# A nanobody against a DUF3783 domain

The binder covers a surface made mostly of loops on a DUF3783 domain-containing protein from Lachnospiraceae. A phenylalanine lies between a lysine-bearing loop, which leads into a helix, and a glutamate-rich stretch ending in a glutamine.

Target: MIKTNGEQVLLYGMKDLEKERRLKGILIRMGVRIKNVSFTQCGEKVGYLAGIKGFEPNVSMEEKEPVQEEMMILKGFSNMRLDLLLKEMKKNNARVDLKAIITENNQHWNLWELSEELRKEHEAMKQS

Starting nanobody: EVQLVESGGGLVQAGGSLRLSCVASGITLANSFTAWYRQPPGNERDWVATIYRDDSAYADSVKGRFTVSRDNAKNTLYLQMNSLEPEDTATYYCWDNRAKIWGQGTLVTVSS

The two are predicted to dock like this:
Amino acid sequence: MIKTNGEQVLLYGMKDLEKERRLKGILIRMGVRIKNVSFTQCGEKVGYLAGIKGFEPNVSMEEKEPVQEEMMILKGFSNMRLDLLLKEMKKNNARVDLKAIITENNQHWNLWELSEELRKEHEAMKQS
Amino acid sequence: EVQLVESGGGLVQAGGSLRLSCVASGITLANSFTAWYRQPPGNERDWVATIYRDDSAYADSVKGRFTVSRDNAKNTLYLQMNSLEPEDTATYYCWDNRAKIWGQGTLVTVSS
């Protein structure tokens, strides 16, 4: 379990300005820190993007097509706070399909790797 | 009706420049992932450049020579291509991720 100070959400690639406004409103009201991630940072590790100690910027980033999907990356949430966030997002029509909680494993992935795993998880959930 | 229409392709000598345009109708390009792709003769369609909000990204093969930009008032995506090489010969396509549509393409031929 990663121990971090405070709740943070990394937002990537939001495509709908009104939805983004509603989502950020929820996060602000909950006291959650917001970090907007540039699509030029797809090669950076999640841990670096989230400011986790011990991560350095990727000095040999591959230049390839950026991820073109909306993503939320969550740091520092308890189960209860995560449940509240998800309920508020549903209530306010602020759905983001690809969501991840930072783990010991995925903090070492870049956004291309993370998005691929989230895509697989999202497709599996549609069948349940 | 939703459309993307590319223009500005043509024949140019190596070392030359061209500017491609992609005019969108029926959709707004602002705040969308909008990209250029190219398909060399007999090959797969390859990513060239993407613009989203204030950021742009480029394939290694074009970095430093090509510049993508968007004019939101004209709802138009541009690709400025400088220092063209024969390997840049391809049909260039505009793509918008919000609408999930392609343009019909514009042919660029770079002669040696």
């Amino acid at each position: 379990m990663i121990k971090t100070n405070g709740e943070q959400v990394l937002l990537y690639g939001m495509k709908d300005l009104e939805k983004e406004r509603r989502l950020k409103g929820i996060l602000i009201r909950m006291g959650v820190r917001i970090k907007n991630v540039s699509f030029t940072q797809c090669g950076e590790k999640v841990g670096y993007l989230a400011g986790i100690k011990g991560f350095e910027p990727n000095v040999s980033m591959e230049e390839k097509e950026p991820v073109q999907e909306e993503m939320m990356i969550l740091k520092g949430f308890s189960n209860m706070r995560l449940d509240l966030l998800l309920k508020e997002m549903k209530k306010n029509n602020a759905r983001v399909d690809l969501k991840a909680i930072i783990t010991e494993n995925n903090q070492h992935w870049n956004l291309w790797e993370l998005s691929e795993e989230l895509r697989k998880e999202h497709e599996a959930m549609k069948q349940s | 009706e939703v459309q993307l229409v590319e223009s500005g392709g043509g024949l140019v000598q190596a070392g030359g420049s061209l500017r491609l345009s992609c005019v969108a109708s029926g959709i707004t390009l602002a705040n969308s992932f909008t990209a250029w792709y190219r398909q060399p003769p007999g090959n797969e369609r390859d990513w060239v450049a993407t613009i989203y909000r204030d950021d742009s990204a480029y394939a290694d093969s074009v970095k430093g020579r090509f510049t993508v930009s968007r004019d939101n008032a004209k709802n138009t995506l541009y690709l400025q291509m400088n220092s063209l090489e024969p390997e840049d010969t391809a049909t260039y396509y505009c793509w918008d991720n919000r609408a999930k549509i392609w343009g019909q393409g514009t042919l660029v031929t770079v002669s040696s």

All structures and outcomes here are model predictions, untested by experiment. Numbering is sequential along each chain and follows no antibody scheme. Every swap is in the binder, and each design is compared with the reference, the best design so far.

## CDR1 and CDR2 around target Phe39

The first design is Phe33Leu/Thr50Asp. Phe33 rests against target Gly13, Lys15, Phe39 and Gln68, and Thr50 against target Phe39 and Pro66. The change decreases predicted affinity. No reliable pose emerges; losing the ring or placing a charge beside nonpolar residues could be responsible.

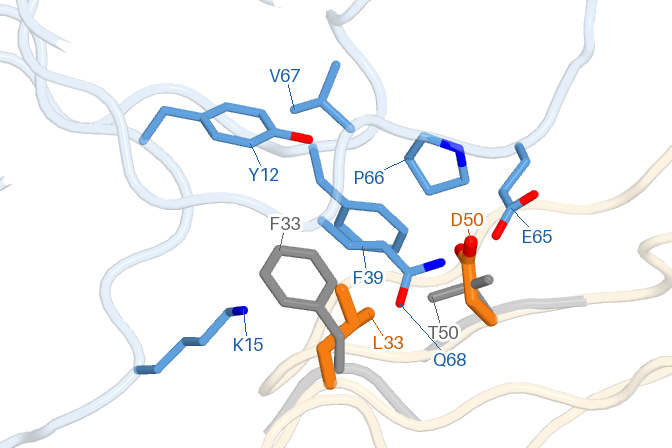
Phe33Leu/Thr50Asp overlaid on the earlier pose near target Phe39, Pro66 and Gln68, with old side chains gray, new ones orange and target residues blue. These views use one predicted model apiece and draw its polar contacts as dashes; the text counts only contacts that most of the models share.

In Tyr52Asp/Asp55Phe, the outgoing tyrosine contacts target Gly13 and Phe39 and hydrogen-bonds to the Met14 backbone. The aspartate bonds to target Ser38 and touches Phe39 and Thr40. This pair greatly weakens modelled affinity. The pose is uncertain, but exchanging aromatic and acidic character plausibly mismatches both sites.

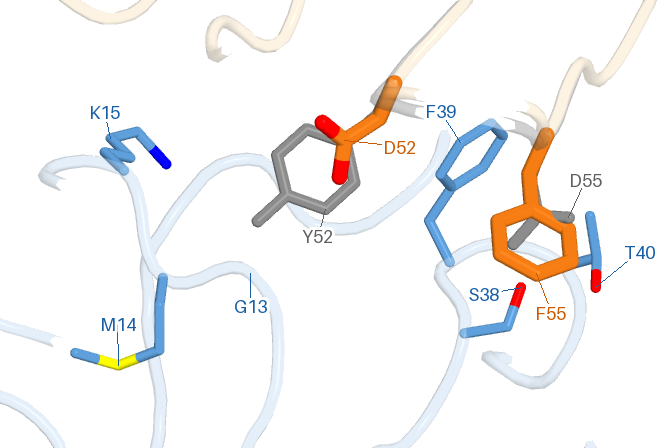
Tyr52Asp/Asp55Phe beside target Gly13, Met14, Ser38 and Phe39.

Phe33Pro replaces only the ring lying between target Lys15, Phe39 and Gln68. The nanobody ends up a weaker predicted binder, with no dependable pose. Proline has less reach and may also strain the backbone.

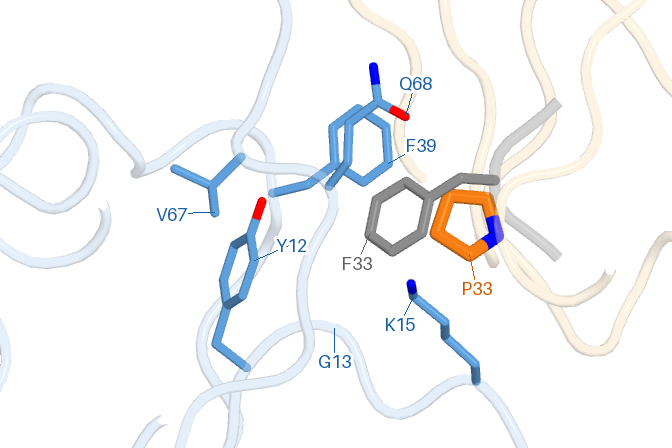
Phe33Pro near target Lys15, Phe39 and Gln68.

Phe33Ala/Tyr58Val removes the same ring, along with a tyrosine that grazes target Glu63. Computed affinity falls steeply, and the binder cannot be placed with confidence. Alanine probably leaves a gap, though the valine may contribute.

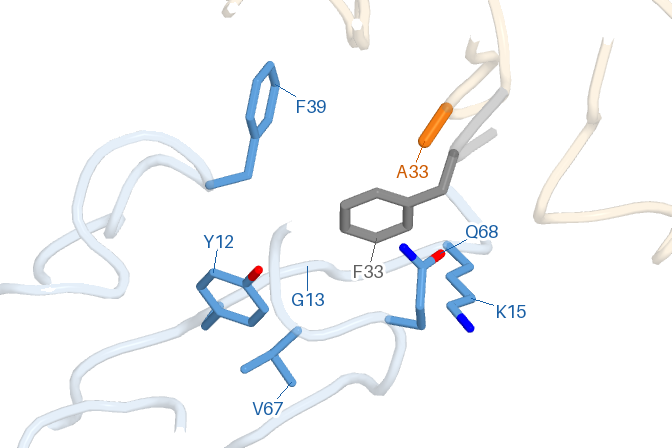
Phe33Ala near target Gly13, Phe39 and Gln68.

## The target's helix and the edges of the site

Arg53Met/Arg98Glu replaces arginines that hydrogen-bond to the target backbone, Arg53 at Met14 and Arg98 at Lys15. Arg53 also forms a salt bridge with target Glu20. The swaps sharply weaken predicted affinity. No pose is convincing, and methionine's inability to make that bridge is one possible cause.

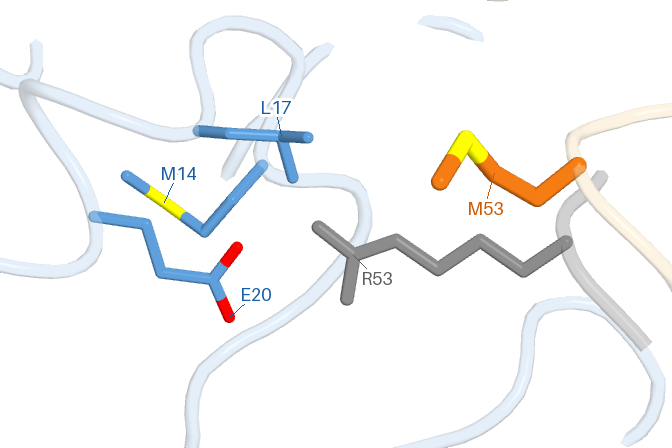
Arg53Met beside target Met14, Leu17 and Glu20.

Ser56Asn alters a residue that only brushes target Phe39 and Thr40. The result is expected to bind much like the reference. Asparagine stays equally peripheral, which probably explains the indifference.

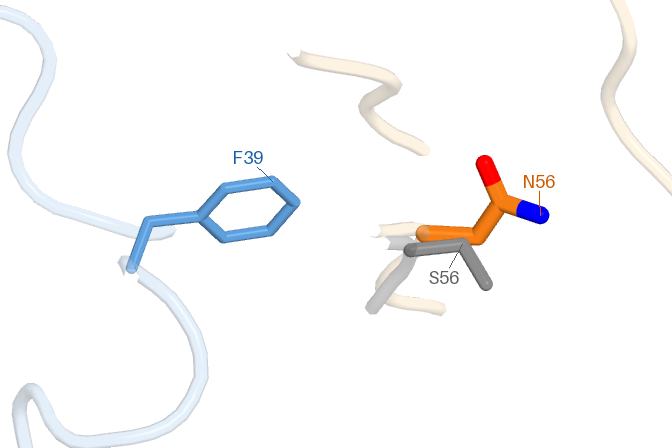
Ser56Asn near target Phe39.

Asn31Leu/Arg53Leu changes the asparagine against target Leu17 and the arginine held by target Met14 and Glu20. It greatly decreases modelled affinity and leaves the pose unresolved. A nonpolar residue at 53 again accompanies a large loss, suggesting that the arginine matters, although it is never changed alone.

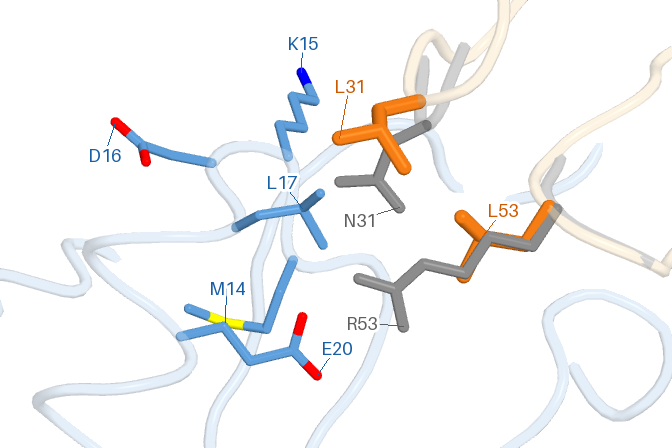
Asn31Leu/Arg53Leu overlaid on the earlier pose near target Met14, Leu17 and Glu20.

Asn31Tyr/Lys100Arg revisits the contact with target Leu17 and replaces a lysine close to the like charge of target Lys15. Predicted affinity stays about as it is. Tyr31 still meets Leu17, Arg100 finds no lasting partner, and binder Phe33 loses touch with Lys15. These edge positions appear tolerant, and the starting design remains the reference.

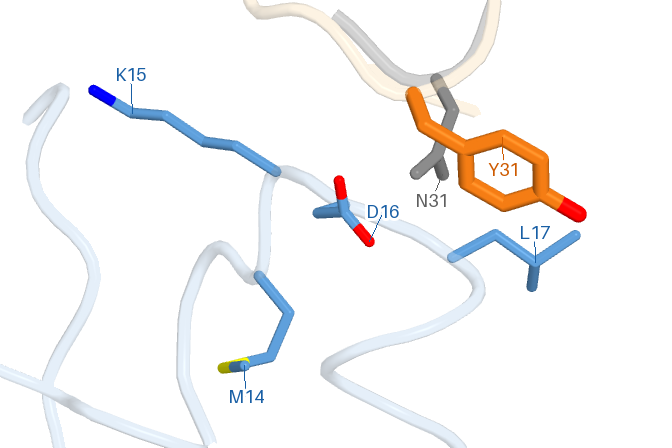
Asn31Tyr beside target Lys15, Asp16 and Leu17.

## CDR1 and CDR3 around target Gln68

Phe33Met/Asn97Ser replaces the ring between target Lys15, Phe39 and Gln68, plus an asparagine that hydrogen-bonds to Lys15 and Gln68. The nanobody ends up a stronger predicted binder, and this design becomes the reference.

Met33 keeps contact with target Phe39 and Gln68, while Ser97 touches Gln68 and bonds to Lys15 through its own backbone. Binder Trp95 now leans on Gln68, and binder Lys100 is no longer near target Lys15. A flexible methionine and a smaller serine may let the surfaces settle together, but their contributions cannot be separated.

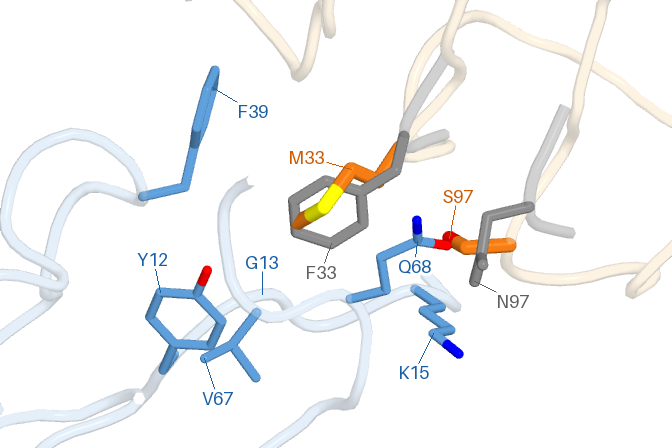
Phe33Met/Asn97Ser near target Lys15, Phe39 and Gln68.

Met33Ser/Trp95His changes two residues that contact target Gln68, the tryptophan also through a hydrogen bond. It decreases computed affinity. Ser33 reaches only target Phe39, His95 has no stable contact, and binder Tyr37 loses its bond to Gln68. The smaller side chains seem to leave that glutamine poorly supported.

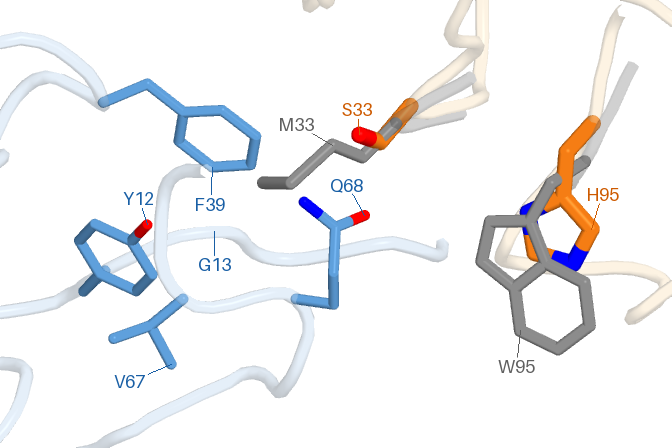
Met33Ser/Trp95His near target Phe39 and Gln68.

Trp95Glu/Arg98Asp replaces the tryptophan bonded to target Gln68 and the arginine now lying against target Lys15. Modelled affinity is essentially unchanged, and the reference stands. Glu95 hardly reaches Gln68, but Asp98 forms a salt bridge with Lys15, so a gain may offset a loss.

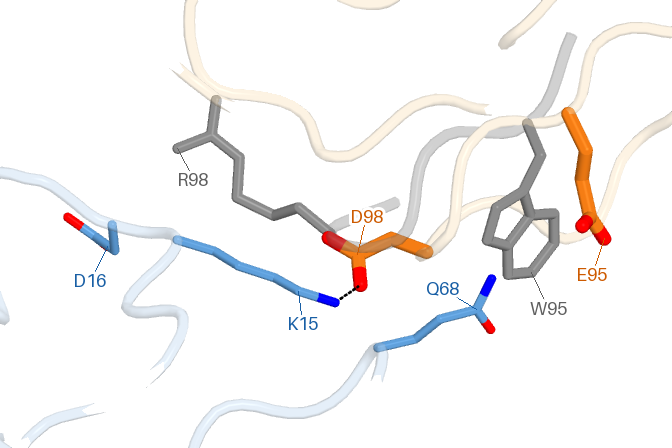
Trp95Glu/Arg98Asp near target Lys15, Asp16 and Gln68.

Ser56Thr/Ser97Tyr alters the serine skimming target Phe39 and Thr40 and the serine beside target Lys15 and Gln68. The outcome is a much weaker predicted binder.

Thr56 remains marginal. Tyr97 touches Gln68 and bonds to target Glu65, but loses the backbone bond to Lys15. Binder Met33 and Tyr37 both lose Gln68, and Tyr37 no longer lies against Glu65. The bulky ring probably disrupts more than its new bond repays.

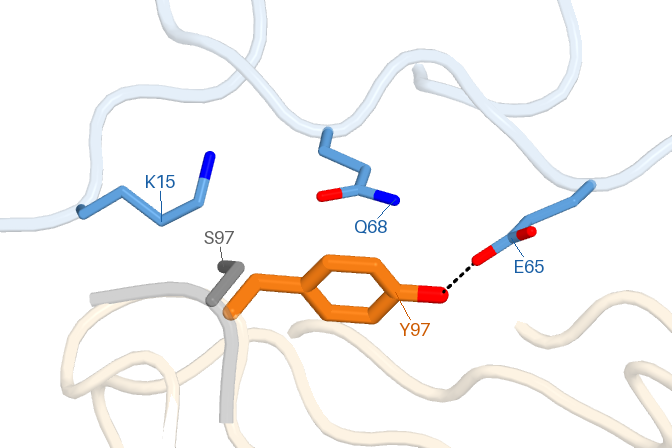
Ser97Tyr among target Lys15, Glu65 and Gln68.

## CDR2 between target Gly13 and Ser38

Met33Pro/Tyr52Gly removes the methionine spanning target Phe39 and Gln68, and the tyrosine that covers target Gly13 and Phe39 and bonds to Met14. The change decreases expected affinity. Pro33 meets target Lys15 and Phe39, while Gly52 scarcely touches Phe39. Binder Asp55 gains a bond to the Phe39 backbone, but contacts with target Pro66 and Gln68 loosen, suggesting that too much bulk is gone.

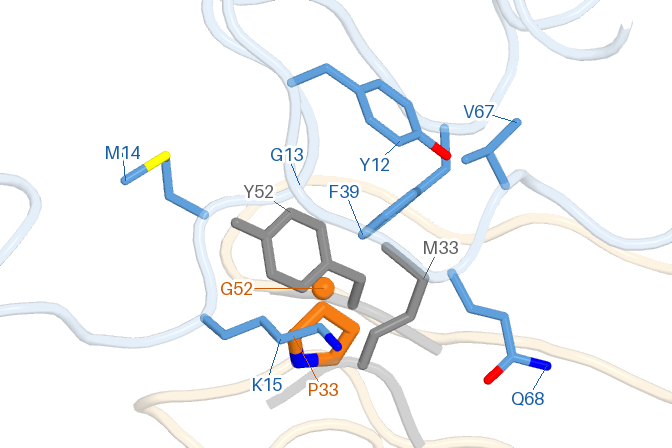
Met33Pro/Tyr52Gly near target Gly13, Met14, Phe39 and Gln68.

Asp55Glu lengthens the acid that hydrogen-bonds to target Ser38 and rests against Phe39. This single swap improves predicted affinity and is carried forward. Glutamate keeps the same partners, so the contacts do not explain the gain; its extra methylene may allow a more relaxed geometry.

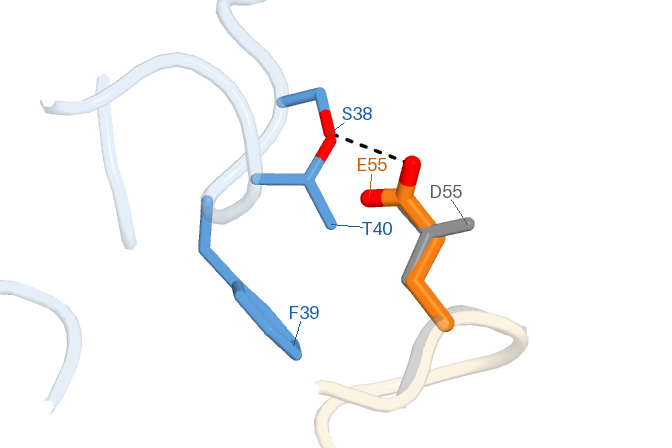
Asp55Glu beside target Ser38, Phe39 and Thr40.

Tyr52Phe/Arg98Gln removes the hydroxyl from the ring over target Gly13 and Phe39, and replaces the arginine at target Lys15. The old residues bond to the target backbone at Met14 and Lys15, respectively. The nanobody ends up a stronger binder in the model, and the pair joins the reference.

Both hydrogen bonds disappear. Phe52 keeps Gly13 and Phe39 and adds Lys15, which Gln98 also touches. The ring may matter more than its hydroxyl, and a neutral glutamine may ease repulsion from the lysine, but neither swap is tested alone.

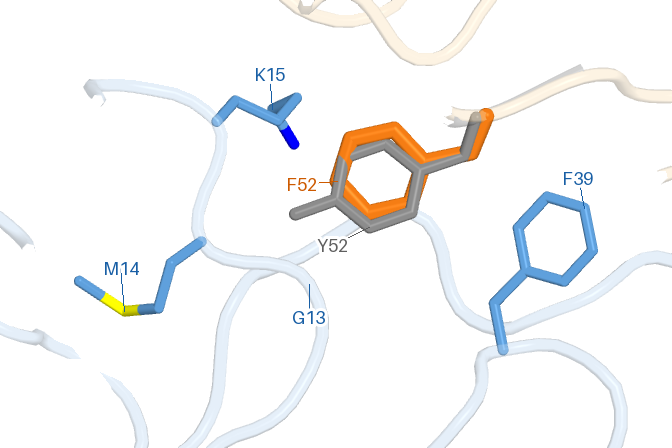
Tyr52Phe near target Gly13, Met14, Lys15 and Phe39.

Phe52Ala/Gln98Glu replaces the ring against target Gly13, Lys15 and Phe39, and the glutamine beside Lys15. It greatly decreases predicted affinity. Ala52 retains only Phe39, Glu98 makes just glancing contact with Lys15, and binder Ala57 loses target Pro66. The missing ring is a likely cause, and the new acid supplies no salt bridge in return.

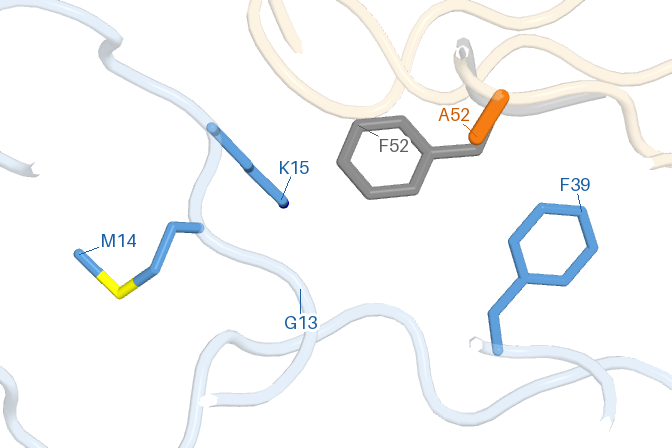
Phe52Ala near target Gly13, Lys15 and Phe39.

## The whole interface

The best design carries Phe33Met/Tyr52Phe/Asp55Glu/Asn97Ser/Arg98Gln. It is predicted to bind far better than the start, with a confidently modelled interface.

Final nanobody: EVQLVESGGGLVQAGGSLRLSCVASGITLANSMTAWYRQPPGNERDWVATIFRDESAYADSVKGRFTVSRDNAKNTLYLQMNSLEPEDTATYYCWDSQAKIWGQGTLVTVSS

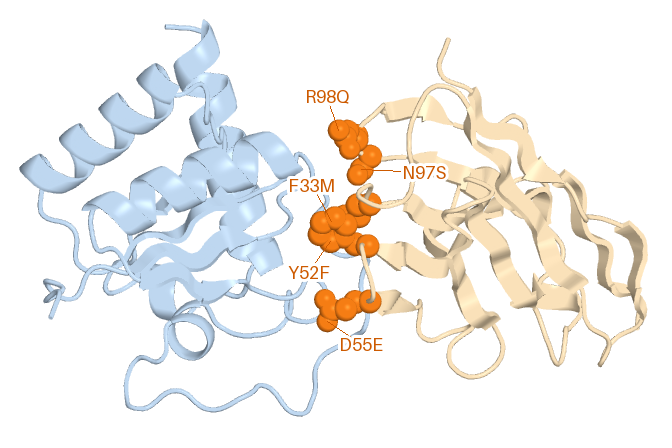
The final complex, with the target pale blue, the binder pale orange and side chains that differ from the start as orange spheres.

The predictions favor enclosing target Phe39 with an aromatic ring at binder position 52 and a long, flexible nonpolar residue at 33, supported by Thr50 and Ala57. Around this center they favor Glu55 facing target Ser38 and, apparently, Arg53 bridging to target Glu20. Near target Lys15 and Gln68, a small residue at 97 and a neutral polar one at 98 fare best. Trp95 bonds to Gln68, though it is replaceable when Asp98 comes with it.

The framework contacts are never varied: binder Tyr37 bonds to target Glu65 and Gln68, Trp47 covers target Lys64 through Pro66, and binder Lys63 pairs with target Glu63. Binder positions 31, 56 and 100 appear to have some latitude.

The predictions disfavor proline or very small residues at 33, loss of the ring at 52, nonpolar replacements at 53 and a bulky ring at 97. Apart from the proline, these cautions rest on paired swaps.